User: The target is a bacterial plasmid stabilization protein: MITLLAKAERDLRRIGPGPQRGRILAGLRDLDAGSDNLDTKALVGSAPWLRLRVGDYRVLYRDTDSAAGVVHVITRIVHRRELDRAVTTLPEG

The starting nanobody, numbered sequentially along its chain: QVQLVESGGGLVQPGGRLRLSCAASGFTSSLFGIQWYRQSPGTERELVAAILINSGFTDYGDSVKGRFTISRDNAKTTVYLEMNSLKPEDTATYYCSAPYGRREYWGRGTQVTVSS

Co-folded model of the target and the binder:
């Protein structure tokens, strides 16, 4: 399951419609499905945060549990050049 | 079997209104999101609107912003496109699509014609 936080929704709007946003949405669908084709990594020094790579973009998220299974909570969707700055703004827990 | 079925298209005068529906069936889990595209003959397919089913995130193409509204029913199996202030340039075949599993599913389309 995917939940977008307010900042992530704003990030999607800023990216705007087009092929890149379509690829990001497809990456989120694959994450929701538990696909083994995804490029995910833990963010070093920022536990429990993870990132999913979609082309030049990085999806910042964390996982929580629910009665329906794992929920991927998406906080930011940023271009790779903005990743370091975005990581400094992640909630601490 | 997995399907998306569009309905609600038709002929309408400029300034008119239509409501399109995209009914999803055969999916064993909730869809992540549904998008509306449109295409006129000889043109590339254009994104019109998108909704993420669980979060409620919506977005719109620049040419329809402020005139079209995407929404979903409470059961999250049908998505609507409310089209207001229709113009001749909105004439197109309208398709809904959804990613599911590792595929993108598409409906057959519904025709919208805006003409006096």
């Amino acid at each position: 399951m995917i939940t977008l936080l307010a900042k992530a929704e704003r990030d999607l709007r800023r990216i705007g419609p087009g092929p890149q946003r379509g690829r990001i949405l497809a990456g989120l669908r694959d994450l929701d499905a538990g696909s083994d084709n995804l490029d995910t990594k833990a963010l070093v020094g920022s536990a429990p945060w993870l990132r999913l790579r979609v082309g030049d973009y990085r999806v910042l998220y964390r996982d929580t549990d629910s009665a329906a299974g794992v929920v991927h909570v998406i906080t930011r969707i940023v271009h790779r050049r903005e990743l370091d700055r975005a990581v400094t703004t992640l909630p601490e827990g | 079997q997995v399907q998306l079925v569009e309905s609600g298209g038709g002929l309408v005068q400029p300034g008119g209104r239509l409501r399109l529906s995209c009914a999803a069936s055969g999916f064993t889990s909730s869809l992540f999101g549904i998008q509306w595209y449109r295409q006129s003959p000889g043109t590339e397919r254009e994104l019109v609107a998108a909704i993420l089913i669980n979060s409620g995130f919506t977005d719109y193409g620049d040419s329809v912003k402020g005139r079209f509204t995407i929404s979903r029913d409470n059961a999250k199996t049908t998505v609507y496109l409310e089209m207001n202030s229709l113009k001749p340039e909105d004439t197109a075949t309208y398709y809904c699509s959804a990613p599911y599993g590792r595929r993108e599913y598409w409906g057959r389309g519904t025709q919208v014609t805006v003409s006096s």

Reply: Every structure and binding effect here is a computed prediction, not a measurement.

User: Would F32M+G33E+L52I outcompete the starting design?

Reply: Yes, by a wide predicted margin, and it becomes the reference for further swaps. The start has no reliable binding mode, whereas here E33 in CDR1 forms a salt bridge with target R21, and I52 in CDR2 rests on target L25. M32 only grazes target R29. Charge pairing and hydrophobic fit plausibly help, though no swap is isolated.

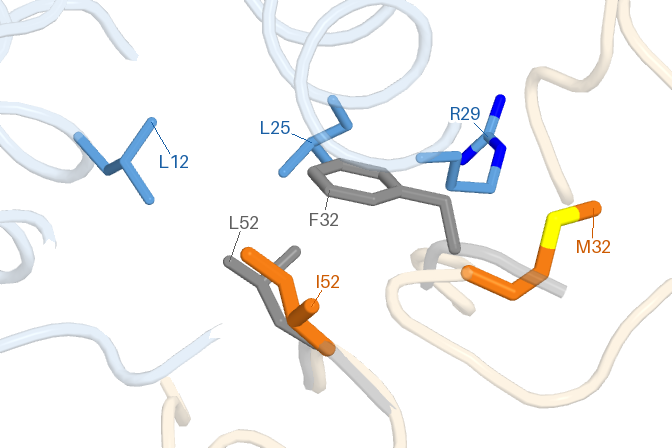
F32M and L52I near target L12, L25 and R29, old binder overlaid on the new pose, with old side chains gray, new orange and target residues blue. Throughout, dashed lines are the polar contacts of just the one model drawn; a bond that most other predictions lack is treated as absent in the text.

User: Up, down or flat: how does L31F+M32I affect binding?

Reply: Up, as modelled, making this the reference. In CDR1, F31 keeps leucine's contacts with target I2, L28 and R29 and adds L4 and L25, suggesting the ring fills this largely hydrophobic patch better. I32, like methionine, hardly reaches target R29, which binder S29 now contacts.

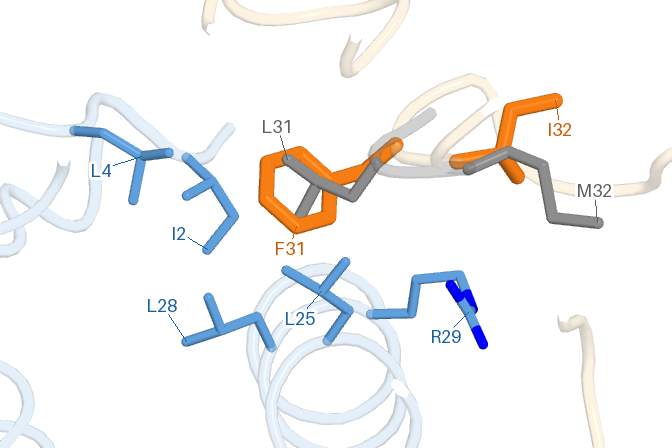
L31F+M32I beside target I2, L4, L25, L28 and R29.

User: S29Q+F31I: good idea or bad idea?

Reply: Bad idea; predicted binding drops sharply. S29 loses its place against target R29, and F31 its hydrophobic patch, in a candidate that cannot be placed reliably. Removing the ring is a plausible cause.

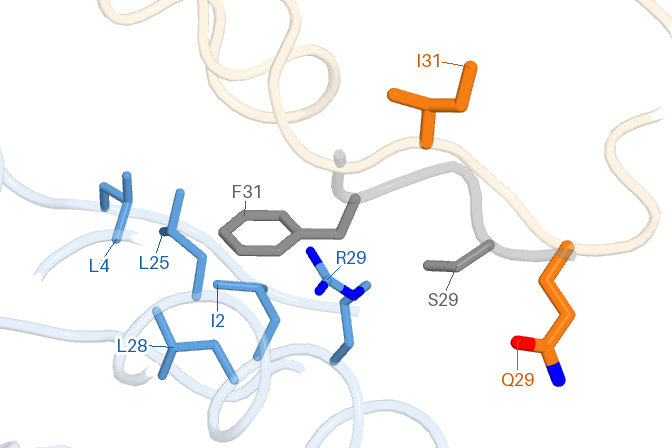
S29Q+F31I overlaid on the earlier pose, near target I2, L28 and R29.

User: Which way does affinity move with F31L+S55N?

Reply: Downward, by prediction. L31 holds target I2, L28 and R29 but gives up L4 and L25. In CDR2, either residue at 55 merely brushes target L4, so the smaller side chain at 31 seems the likelier cause.

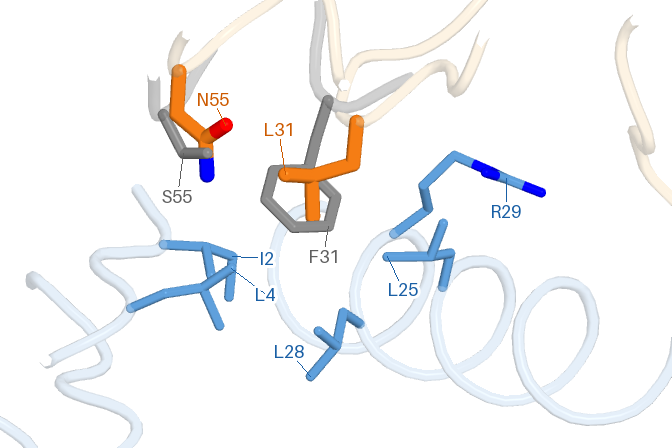
F31L+S55N with target I2, L4, L25 and L28.

User: Is F31W+D59F worth synthesizing for tighter binding?

Reply: No, it is expected to bind far worse, and no dependable pose emerges. D59 in CDR2 lies against target R13 and pairs with R21, a salt bridge phenylalanine cannot make. Tryptophan may also be too bulky for F31's patch.

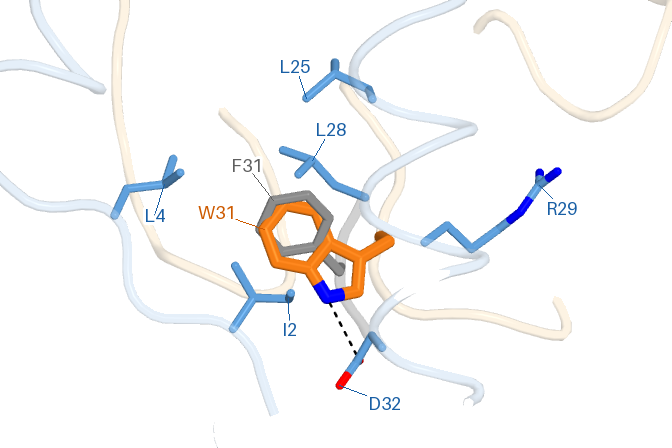
F31W among target I2, L4, L28, R29 and D32.

User: Is I32F+F57G favourable or unfavourable?

Reply: Strongly unfavourable in the prediction, with no settled binding mode. I32 makes little contact, but F57 in CDR2 covers target E9, L12, R13 and R21. Glycine removes that whole side chain and may loosen the loop.

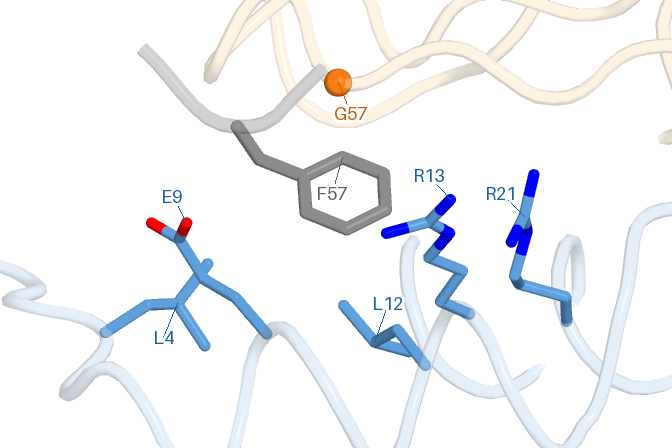
F57G beside target E9, L12, R13 and R21.

User: Would Y100I outcompete the reference?

Reply: No, it is predicted to lose. Y100 in CDR3 leans on target R29, which isoleucine scarcely reaches. A flat ring probably suits the arginine better than a short, branched chain.

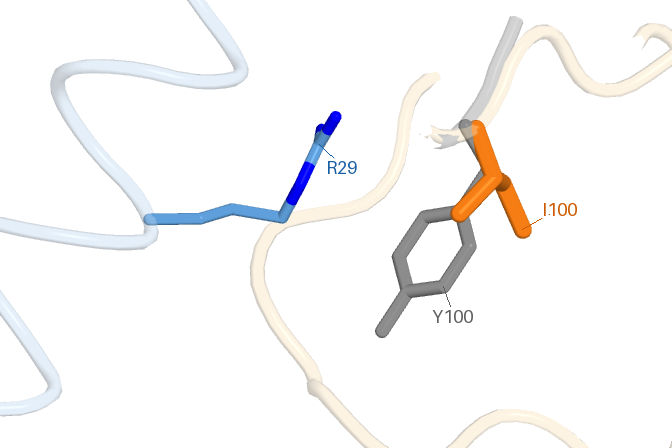
Y100I next to target R29.

User: Up, down or flat for F31Y+P99V?

Reply: Down, as computed. Y31 gains a hydrogen bond to target D32 but loses target L4 and the backbone hydrogen bond to R29. Binder S29 and Y100 also leave R29, and E33 leaves target L25. Position 99 in CDR3 trades a faint touch on target R29 for one on G22. Either swap might disturb the surrounding packing.

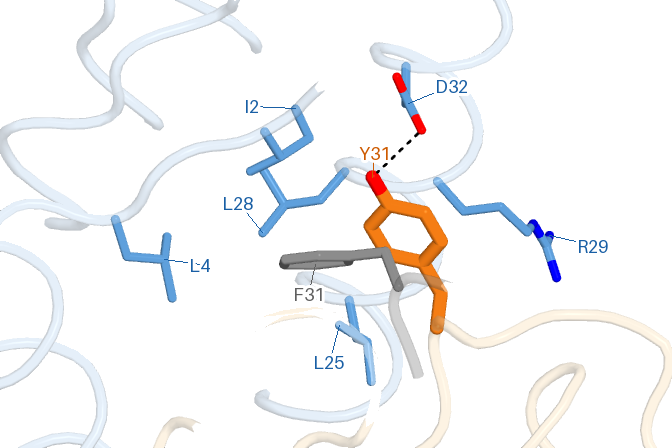
F31Y with target I2, L28, R29 and D32.

User: Is E33Y+I52F+D59M a good idea or a bad one?

Reply: A bad one; modelled binding falls steeply, leaving no trustworthy pose. Both acidic partners of target R21 disappear, and a larger ring replaces I52 against target L25. Lost charge pairing is a likely explanation, though crowding could contribute.

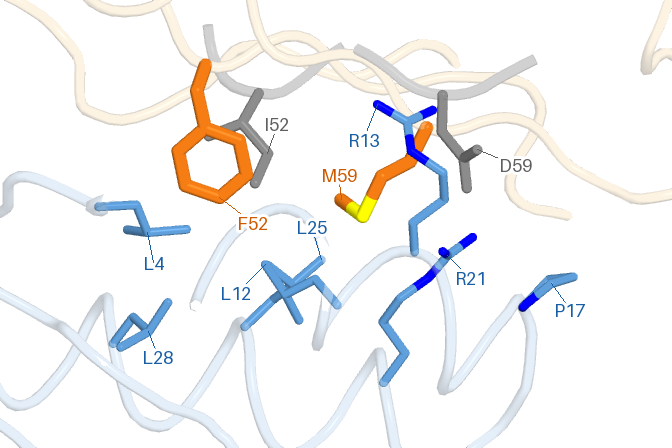
I52F and D59M near target R13, R21 and L25.

User: Where does N54F take affinity?

Reply: Upward, by prediction, so this becomes the reference. N54 in CDR2 has no lasting contact, while F54 lies on the target's strand residues I2 and L4, plausibly burying more hydrophobic surface. D59 adds a salt bridge to target R13 and F31 reaches target D32, although F31 and E33 slip off target L25, and Y100 off R29.

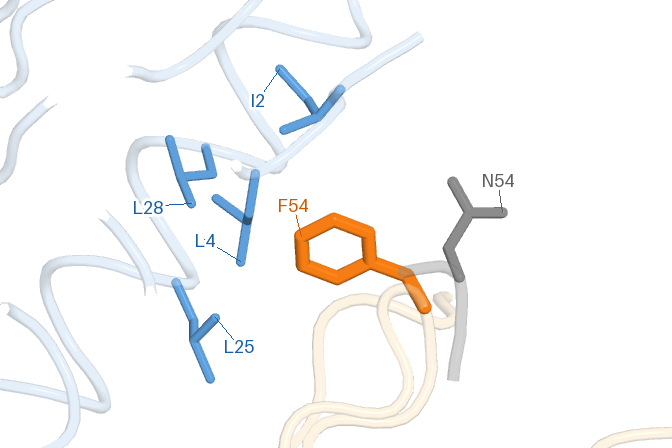
N54F beside target I2, L4, L25 and L28.

User: Would F31L+I52L be worth making?

Reply: No, its predicted binding is weaker. L31 loses the ring's contact with target L28, despite a backbone hydrogen bond to R29, and binder S55 leaves target L4. Both residues at 52 meet target L25, which tentatively points to position 31.

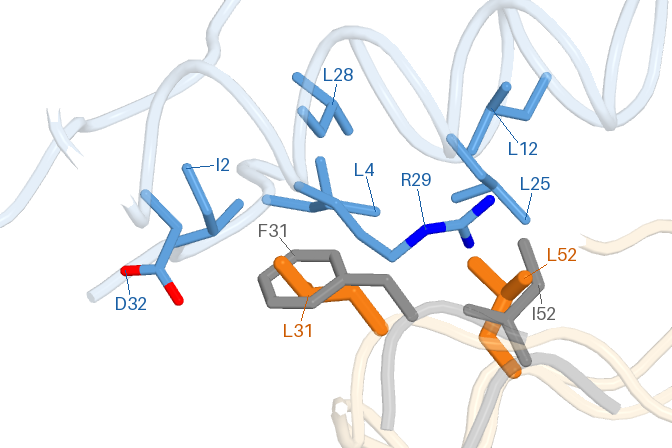
F31L+I52L with target I2, L25, L28 and R29.

User: Favourable or unfavourable: F31V?

Reply: Very unfavourable, as modelled. F31 sits against target I2, L28, R29 and D32; valine keeps no stable contact, and the pose shifts. This lone swap suggests that a short, beta-branched side chain cannot reach the patch.

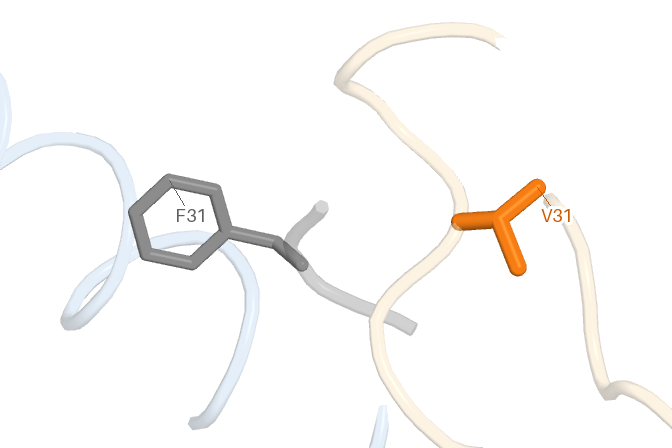
F31V, with the old binder overlaid on the new pose.

User: Would Q35V+S55N beat the reference for the target?

Reply: Yes, it is expected to, and it takes over as the reference. Q35 in CDR1 only skims target P17, whereas V35 settles against it, as do binder E33 and A50, while P99 gains target G18. N55 trades serine's packing on target L4 for light touches on L4 and E9. A nonpolar seat for the target's proline loop may explain the gain, but the swaps come together.

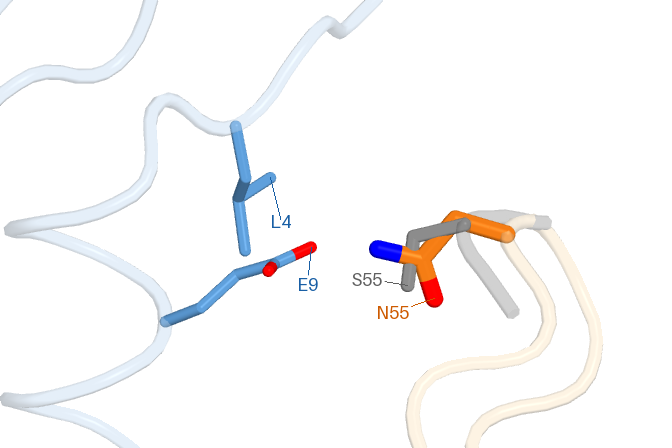
S55N near target L4 and E9.

User: Does F31L+F54N send binding up, down or nowhere?

Reply: Far down, in the prediction. N54 abandons target I2 and L4, L31 loses target D32, and binder E33 and A50 come off target P17. Removing both rings probably leaves the hydrophobic patch poorly covered.

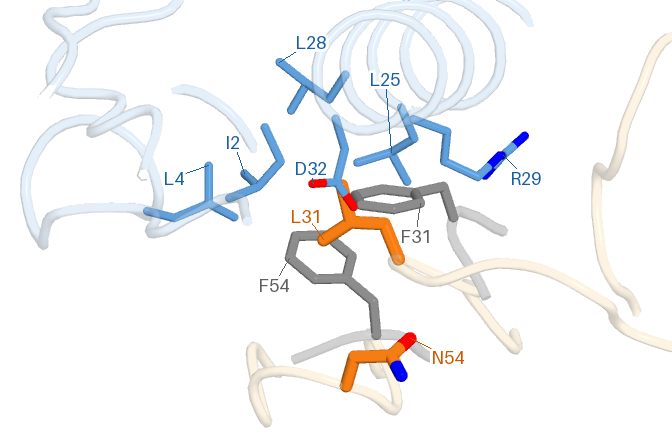
F31L+F54N beside target I2, L4, L28 and D32.

User: F31I+E104W: good idea or bad?

Reply: Bad; computed binding drops heavily. Unlike F31, I31 has no persistent contact, echoing valine. W104 in CDR3 keeps glutamate's contact with target P19 and adds G18, and binder I32 gains target L25, A26 and R29, apparently without compensating.

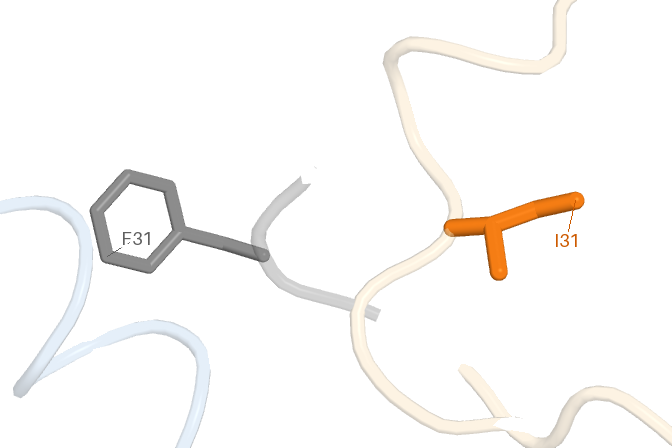
F31I, with the old binder superimposed on the new pose.

User: Which direction does affinity move with P99H?

Reply: Nowhere much, by prediction, so the reference stays. H99 keeps target G18 but loses P19, as does binder E104. Meanwhile F31 and F54 reach target L25, and Y100 hydrogen-bonds to target R29. The gains and losses may cancel.

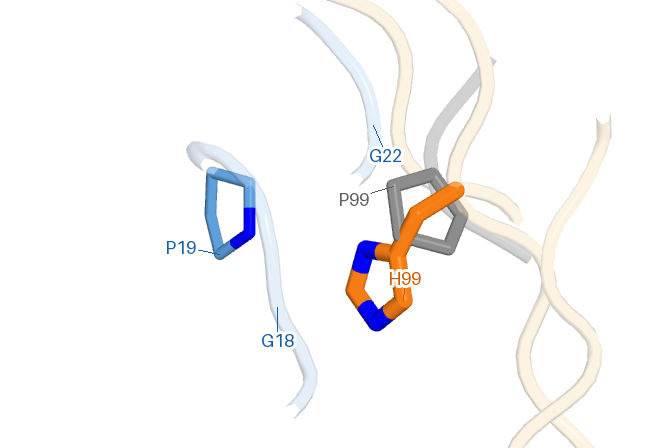
P99H near target G18, P19 and G22.

User: Is I32H+N55I worth synthesizing?

Reply: No, it is predicted to bind worse. Position 32 grazes target L25 either way, while I55 keeps a faint touch on target L4 and loses E9. Binder F57 comes off target L12, but these small changes do not clearly explain the drop.

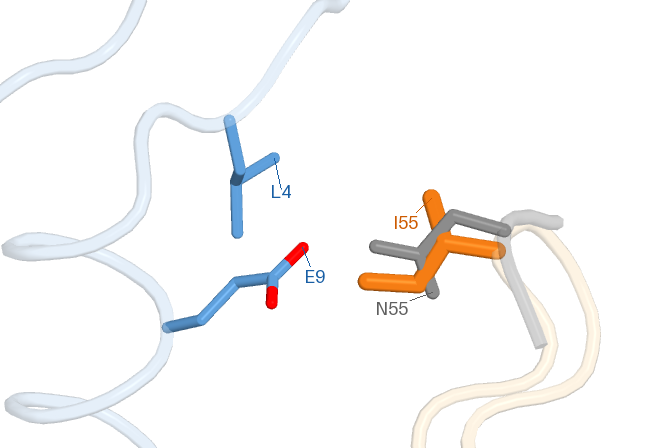
N55I beside target L4 and E9.

User: Which candidate is best overall, and what does this target want?

Reply: The best is L31F+F32I+G33E+Q35V+L52I+N54F+S55N, predicted to bind far better than the start, with a confidently modelled interface: QVQLVESGGGLVQPGGRLRLSCAASGFTSSFIEIVWYRQSPGTERELVAAIIIFNGFTDYGDSVKGRFTISRDNAKTTVYLEMNSLKPEDTATYYCSAPYGRREYWGRGTQVTVSS

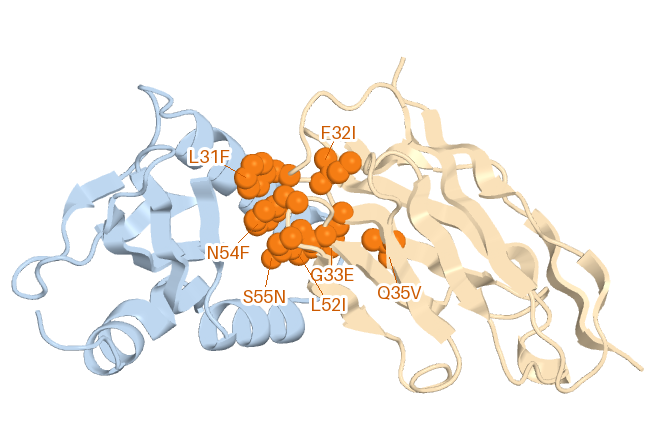
The whole complex, target pale blue and binder pale orange, with side chains that differ from the start as orange spheres.

The predictions favor phenylalanine at binder positions 31 and 54 over the target's I2, L4 and L28 patch, and at 57 against target E9, L12 and R13. They favor acidic E33 and D59 facing target R21, with D59 also pairing with R13. Aliphatic side chains complete the fit: I52 on target L25, and V35, L47 and A50 around target P17. Tyrosine does better than isoleucine at 100, while 99 tolerates histidine.

They argue against shrinking F31, especially to valine or isoleucine, and candidates with tyrosine or tryptophan there also lose. Removing F57 or the acids at 33 and 59 looks costly too, though that evidence comes from combined swaps.